# Nanobody design against a Microbacterium TetR family regulator

The target was a TetR family transcriptional regulator from Microbacterium, possibly a single domain of the full protein. The site was a mostly helical surface where hydrophobic side chains lay among acidic and basic ones, and the binder was a 121-residue nanobody. All structures and binding changes described here came from a computational model that assessed predicted interfaces, and none was measured.

Target sequence: MASSSDALNAHTESRARIAAYLERPREATSGCRIGRLTADPFVAADEELSASVARYFLDLIGLVADVFEEQGLDGGVARDRATAAVAVIQGGYVLSRATGDEEMMRAAVRGFLGLVDAPQRPEGDS

Starting nanobody: QVQLVESGGGLVQAGGSLRLSCAASGYISNIYIMGWFRQAPGKEREGVAAMNLIRDKALYADSVKGRFTISRDKGKNTVYLQMDSLKPEDTATYYCAAYTLNDDGGVHRQWGQGTQVTVSS

In silico complex, binder last:
């Protein structure tokens, strides 16, 4: 959570900004502090706390989507990709904690960046 | 940071009662919920009861409804868990949890160190 906005603003090109956010060092085997609250029964049952957790993720997705829009992506596509990027980080936390291996986070990020960088599968392949 | 100190655990016969307390100290102005979890050996930690300190609303796990009551001191960040009609299945380490909500919407959960409750047949 700390420094997510800083990582997104660290570079002038949007692809580099996305990579900086995704590749930011994390203590992945410890899990995501906010992400772990999504399963907490008292958070889930409380409207104010659940709304706060939701707001955290929605705001983060919005920041990442803004960077994708600066690349020229349509707003809907940008938001979907931003959602995927944030999901990759959350999944990286889950996998790293479950296995005790921080490489799981790095592998998830590499996989996502590889998909984002791949040429679209075309009817008119360039 | 919030510090949590639990007390009131112990050994009791089935059918008996215990009262747990949890006092919060340190940076307490943003505490929104205080509650109790429990964990028996070999089992997952599970929610037992919680009190929303702003709305004065209590929530209970089904397994303890009607037997356990959570309450608070007026004007303090201290909660109590009155445990009546105790059963051997209630044997566990009981952990206090406090949930803070910051002005900017950040949420944090803090754990206490736990207190042992043992209910003998």
């Amino acid at each position: 959570m700390a420094s997510s906005s800083d990582a997104l603003n660290a570079h002038t090109e949007s692809r580099a900004r996305i990579a900086a956010y995704l590749e930011r060092p994390r203590e992945a085997t410890s899990g995501c502090r906010i992400g772990r609250l999504t399963a907490d029964p008292f958070v889930a049952a409380d409207e104010e706390l659940s709304a706060s957790v939701a707001r955290y993720f929605l705001d983060l997705i919005g920041l990442v989507a803004d960077v994708f829009e600066e690349q020229g992506l349509d707003g809907g596509v940008a938001r979907d990709r931003a959602t995927a990027a944030v999901a990759v980080i959350q999944g990286g936390y889950v996998l790293s904690r479950a296995t005790g291996d921080e490489e799981m986070m790095r592998a998830a990020v590499r996989g996502f960046l590889g998909l984002v960088d791949a040429p679209q599968r075309p009817e008119g392949d360039s | 940071q919030v510090q949590l100190v639990e007390s009131g655990g112990g050994l009791v016969q089935a059918g008996g009662s215990l009262r747990l307390s949890c006092a919060a100290s340190g940076y307490i102005s943003n505490i929104y919920i205080m509650g109790w979890f429990r964990q028996a050996p070999g089992k997952e930690r599970e929610g037992v009861a919680a009190m929303n300190l702003i709305r004065d609303k209590a929530l209970y796990a089904d397994s303890v409804k009607g037997r356990f009551t959570i309450s608070r001191d007026k004007g303090k960040n201290t909660v109590y868990l009155q445990m009546d009609s105790l059963k051997p299945e209630d044997t566990a380490t009981y952990y206090c949890a406090a949930y803070t909500l910051n002005d900017d919407g950040g949420v944090h959960r803090q754990w206490g160190q736990g207190t042992q409750v043992t209910v003998s047949s």

Numbering runs sequentially along each chain and follows no antibody scheme. Each step made substitutions in the template, the best design up to that point, and was compared with it.

At the start, binder F37, A50 and L59 gathered around target F42, while binder Y32, I33 and N52 met target D46. CDR3 lay across target L37 and L49, and binder Y99 and R109 both reached target D40.

## CDR3 and the patch around target F42

The first step was G105Q in CDR3, where the glycine had only grazed target S52. Predicted affinity increased, and the variant became the template. The glutamine made just a glancing contact with target R33, too little to explain the gain.

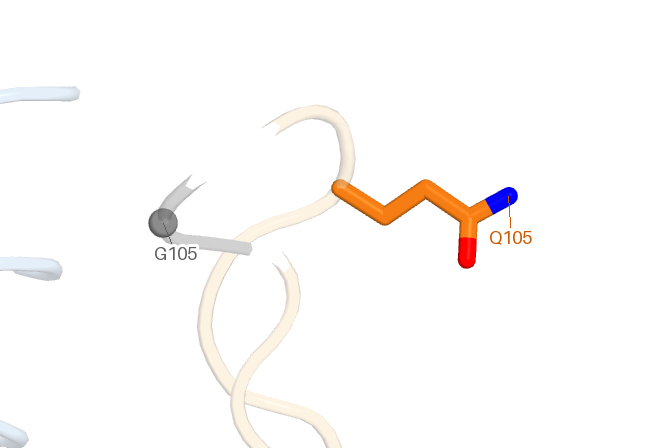
G105Q with the old binder laid onto the new pose and no target residue near enough to draw; close-ups show old side chains in gray, new ones in orange and target residues in blue. Each close-up shows one of several predicted models, with close polar atoms joined by dashes; the text follows the consensus of the predictions, so the two can differ.

Y99V replaced a CDR3 tyrosine that hydrogen-bonded to target D40 and packed against D40, F42, V43 and L49. The modelled interface deteriorated sharply, and the tyrosine stayed. No reliable binding pose emerged. Valine is much shorter and has no hydroxyl, so it probably could neither fill the space nor reach the aspartate.

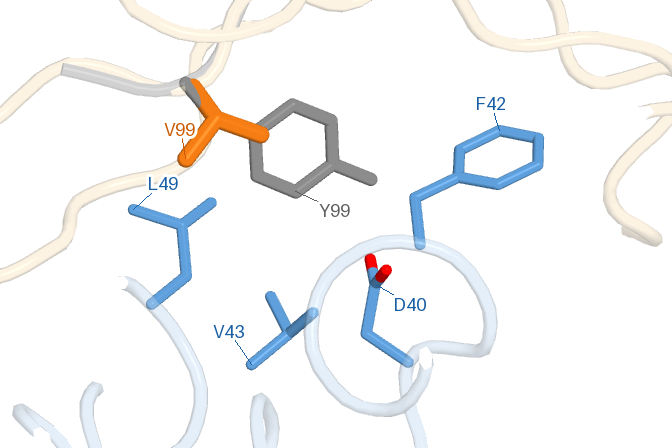
Y99V laid onto the earlier design's pose, with target D40, F42, V43 and L49.

In CDR2, L59Y changed a leucine that rested on target F42. Predicted binding was essentially unchanged, so the template kept leucine. The tyrosine held on to F42, reached target A45 and D46, and hydrogen-bonded to D46. These additions brought no net benefit, perhaps because binder N52 already gave that aspartate a partner.

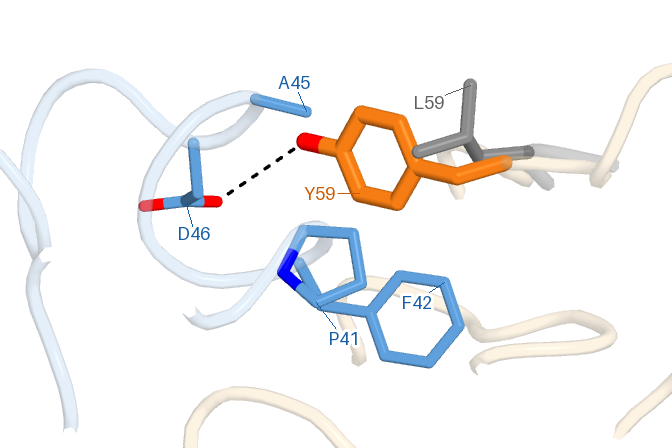
L59Y with target P41, F42, A45 and D46.

G106L/H108S altered CDR3 at a glycine that brushed target S52 and a histidine that lay against target R33. This design was expected to be a stronger binder, and both substitutions were carried forward. Binder L106 packed on target I34 and Y56, while S108 had no lasting contact. Nearby, the backbone of binder Q105 gained a hydrogen bond to target S52, and binder V107 settled against the same serine. Covering more hydrophobic surface was a plausible source of the gain, although the step did not separate the two substitutions.

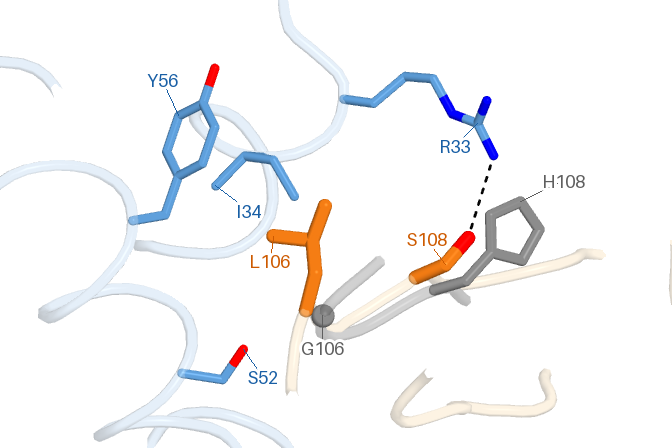
G106L/H108S with target R33, I34, S52 and Y56.

## CDR1, CDR2 and CDR3 along the helix bearing target E48 to Y56

R55Y/S108G combined a change at binder R55, a CDR2 arginine salt-bridged to target E48, with one at the CDR3 serine that had no steady partner. The pair was predicted to diminish binding greatly and was dropped. The model could not place this variant with confidence. A bulky, uncharged ring beside the glutamate or a more flexible CDR3 could each have been responsible.

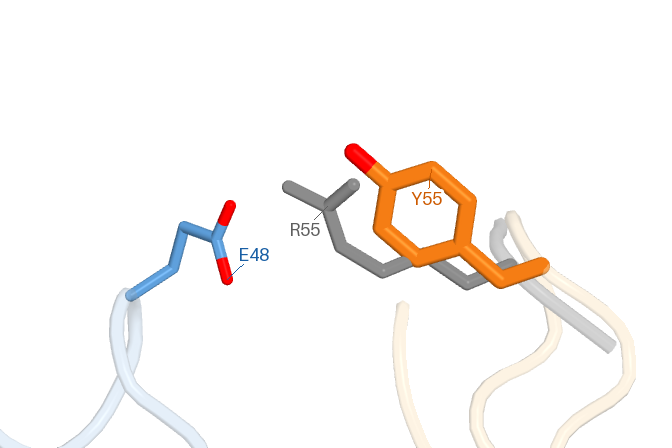
R55Y laid onto the earlier design's pose, with target E48.

Next came I33M in CDR1, at an isoleucine packed against target D46 and L49. The modelled interface improved, making this the new template. Methionine touched the same residues, while neighbouring binder Y32 gained a hydrogen bond to D46 and binder Y99 lost its contact with target F42. The unbranched, flexible side chain may have let CDR1 sit more comfortably against the target.

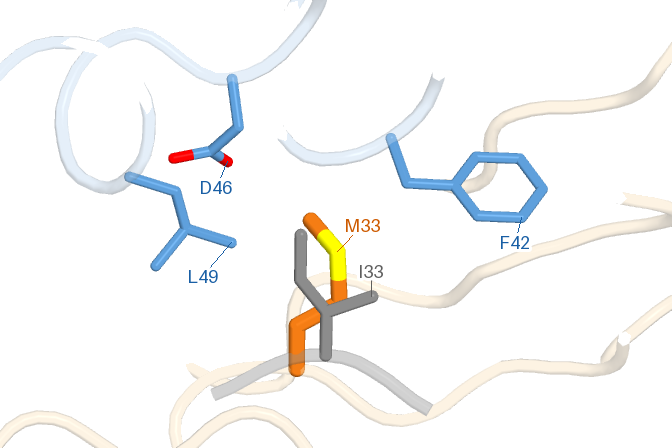
I33M with target F42, D46 and L49.

A50L/Q105W enlarged two binder residues. The CDR2 alanine lay against target F42, and the CDR3 glutamine by then hydrogen-bonded through its backbone to target S52 and R55. Predicted affinity decreased steeply, and neither substitution was kept. No dependable pose was found. Leucine may have crowded F42, or tryptophan may have pushed the loop off the helix, but the blame could not be assigned.

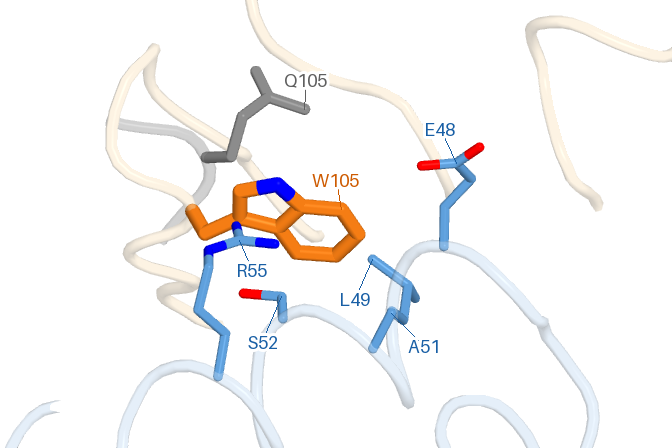
Q105W laid onto the earlier design's pose, with target E48, L49, A51, S52 and R55.

Y99S/L106F changed the binder tyrosine that bonded to target D40 and packed on V43 and L49, together with the leucine that now rested on target Y56 alone. The variant was predicted to bind far more weakly and was set aside. It too lacked a credible pose. Serine has a hydroxyl but not the reach of tyrosine, and the earlier valine result suggested that shortening position 99 could be enough to account for the loss. The effect of F106 remained unknown.

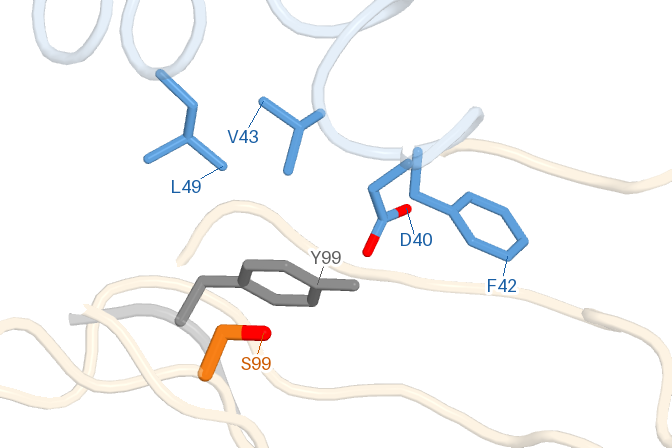
Y99S with target D40, F42, V43 and L49.

L106H changed only the binder leucine lying on target Y56. The result was expected to be a weaker binder, so leucine remained. Histidine lost Y56 and merely skimmed target S52, much as the original glycine had. This suggested that the nonpolar contact with Y56 was useful and that a polar ring could not replace it.

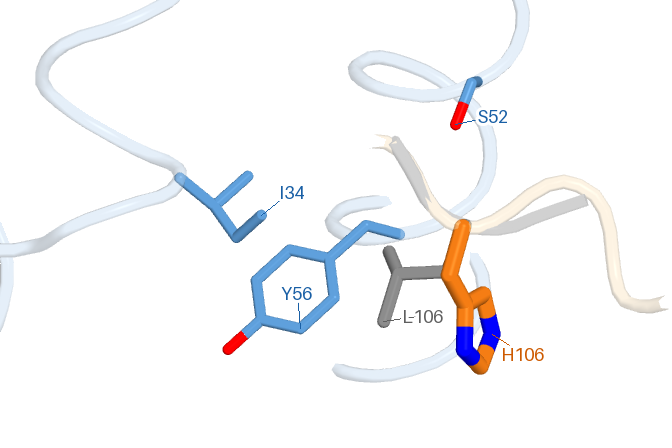
L106H with target I34, S52 and Y56.

R55K/A58P fell within CDR2. In this template binder R55 was only just in contact with target E48, and binder A58 had no regular partner. Predicted affinity held level, and the template was left as it was. Neither new residue made a steady contact with the target. Position 55 appeared peripheral by this stage, at least for a swap that preserved its positive charge.

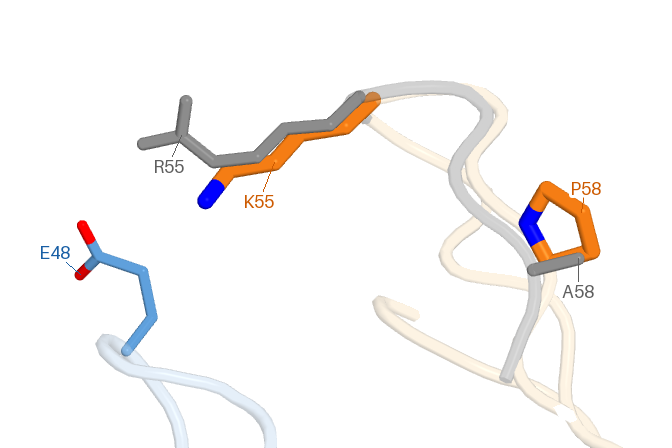
R55K/A58P with target E48.

## The surface around target D40, D46 and L49

L59I/V107L made two conservative changes. Binder L59 touched target F42, while binder V107 packed on target L37, L49 and S52 and formed a backbone hydrogen bond to S52. The modelled interface deteriorated, and the pair was discarded.

Binder I59 added target A45 to its F42 contact. Binder L107 kept the hydrogen bond but exchanged packing on S52 for target V43, and binder Y99 regained target F42. Meanwhile the backbone of binder Q105 lost its bond to target R55. The longer side chain at 107 may have shifted CDR3, though a cost from I59 could not be excluded.

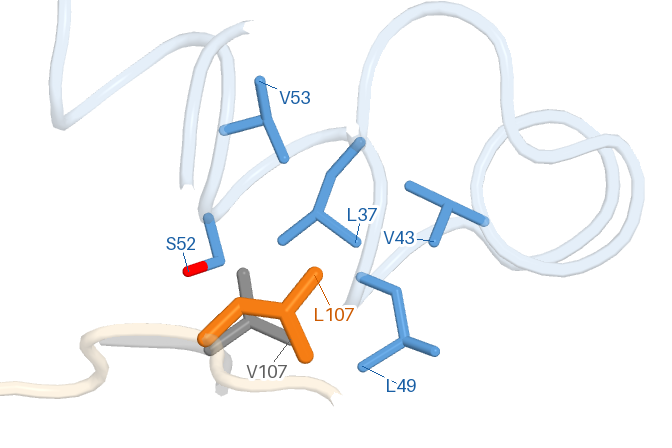
V107L with target L37, V43, L49, S52 and V53.

Y99F removed just the hydroxyl from the binder tyrosine that hydrogen-bonded to target D40 and packed on D40, V43 and L49. This was predicted to diminish binding severely, and it was not adopted. Phenylalanine preserved the packing, and binder Y32 even gained a hydrogen bond to target E48, but the bond to D40 was gone. That pointed to the hydroxyl as a key group, probably because a carboxylate covered by the binder needs a hydrogen-bond donor in place of water.

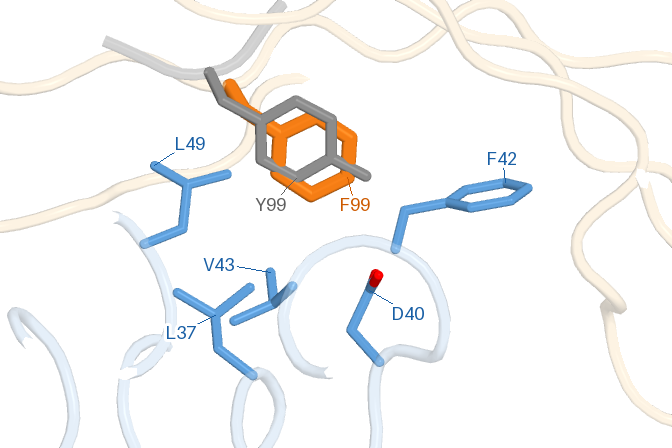
Y99F with target L37, D40, F42, V43 and L49.

Y99K put a positive charge in place of the same tyrosine, next to target D40, V43 and L49. The design was expected to be a much weaker binder, and tyrosine was again retained. The model gave no trustworthy pose. Lysine can in principle pair with aspartate, but its flexible chain was probably a poor substitute for a rigid ring that both covered hydrophobic surface and aimed a donor at D40.

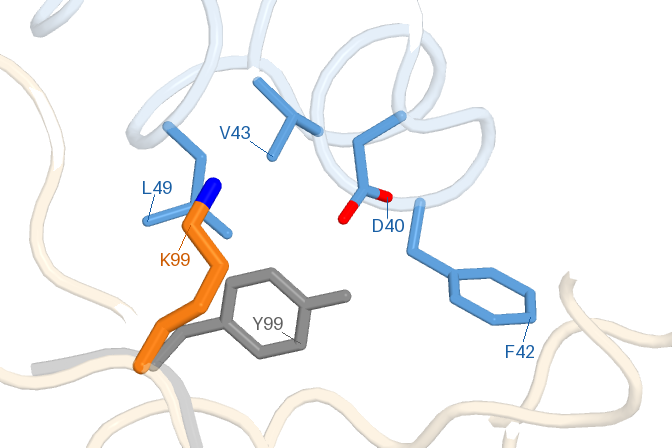
Y99K laid onto the earlier design's pose, with target D40, F42, V43 and L49.

V107Q made a polar residue of the CDR3 valine that sat against target L37, L49 and S52 and bonded to S52 through its backbone. Predicted affinity decreased, so valine stayed. Glutamine gave up those contacts and formed a backbone hydrogen bond to target R33.

The loop's other contacts shifted as well. Binder L106 left target Y56 for L37 and a backbone bond to S52, and binder Q105 lost its bonds to target S52 and R55. In CDR1, Y32 gained a bond to target E48. A compact hydrophobic residue at 107 seemed to hold CDR3 in register along the helix.

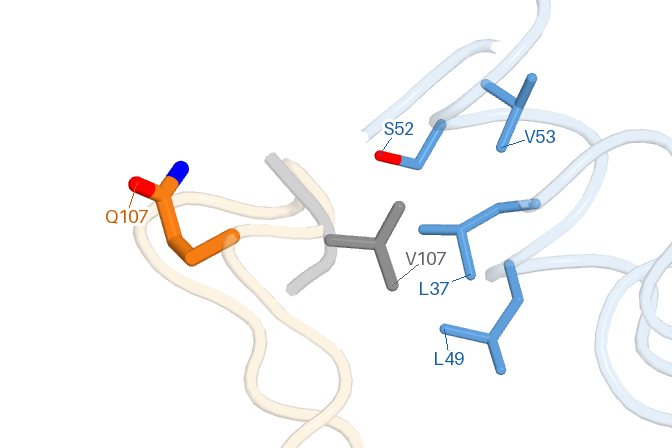
V107Q with target L37, L49, S52 and V53.

Y32G removed the CDR1 side chain that hydrogen-bonded to target D46 and packed on D46, E48 and L49. The variant was predicted to bind more weakly and was not carried forward. Glycine made no stable contact, and a new one between binder M33 and target F42 did not make up the difference. The loss of both ring packing and the hydrogen bond was the likely cause.

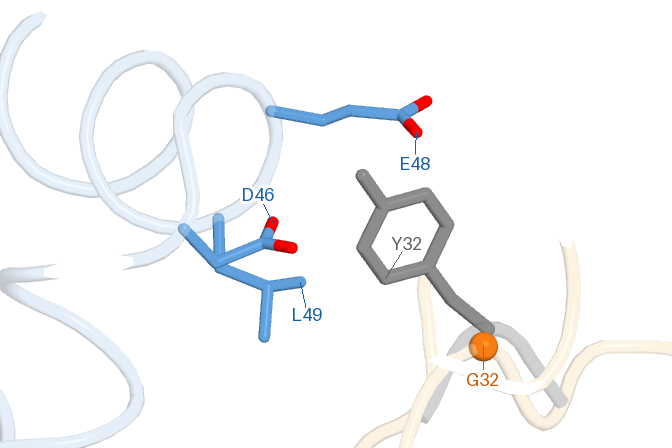
Y32G with target D46, E48 and L49.

Y99K/L101Q replaced two CDR3 residues that shared target L49, the tyrosine also engaging target D40 and V43. The modelled interface deteriorated drastically, leaving the template unchanged. No convincing pose was obtained. Y99K alone had done the same, so the step revealed little about glutamine at 101.

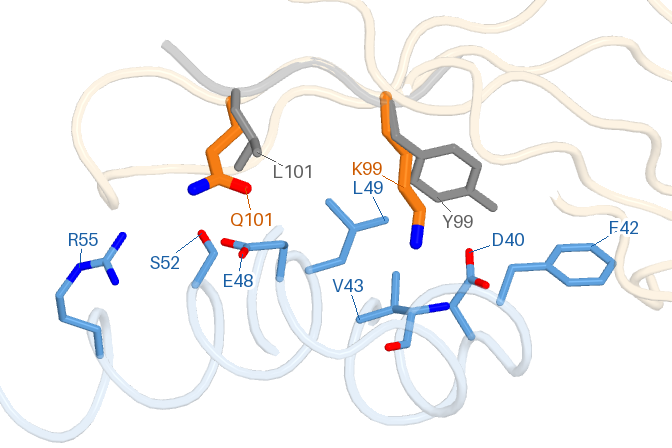
Y99K/L101Q laid onto the earlier design's pose, with target D40, F42, V43, E48, L49, S52 and R55.

## The resulting interface

The best design overall carried I33M/G105Q/G106L/H108S. It was predicted to bind far more tightly than the starting nanobody, and its interface was modelled with confidence.

Final nanobody: QVQLVESGGGLVQAGGSLRLSCAASGYISNIYMMGWFRQAPGKEREGVAAMNLIRDKALYADSVKGRFTISRDKGKNTVYLQMDSLKPEDTATYYCAAYTLNDDQLVSRQWGQGTQVTVSS

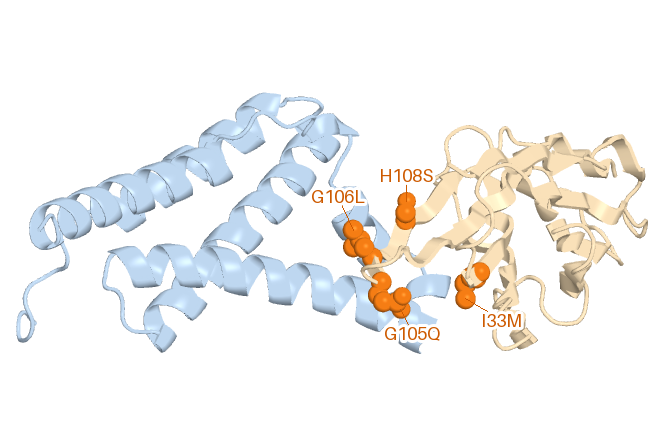
The whole final complex, with the target in pale blue, the binder in pale orange and the side chains that differ from the start as orange spheres.

## What the predictions favored

The clearest preference was for tyrosine at binder position 99, with its ring on target V43 and L49 and its hydroxyl on D40. Binder R109 also formed a salt bridge with D40, despite lying near the like charge of target R36, but was never varied.

Along the helix, the predictions favored a compact valine at binder 107 against target L37 and L49, leucine at 106 against target Y56, and glutamine over glycine at 105, whose backbone bonded to target S52 and R55. In CDR1 they favored tyrosine at 32 and methionine at 33 over target D46 and L49. Binder F37, A50 and L59 covered target F42, where tyrosine at 59 offered no advantage.

The main things to avoid were replacing binder Y99, even with phenylalanine, putting polar residues at 106 or 107, and stripping the side chain from 32. Larger residues at 50, 105 and 107 and tyrosine at 55 also warranted caution, although each was predicted to weaken binding only as part of a pair.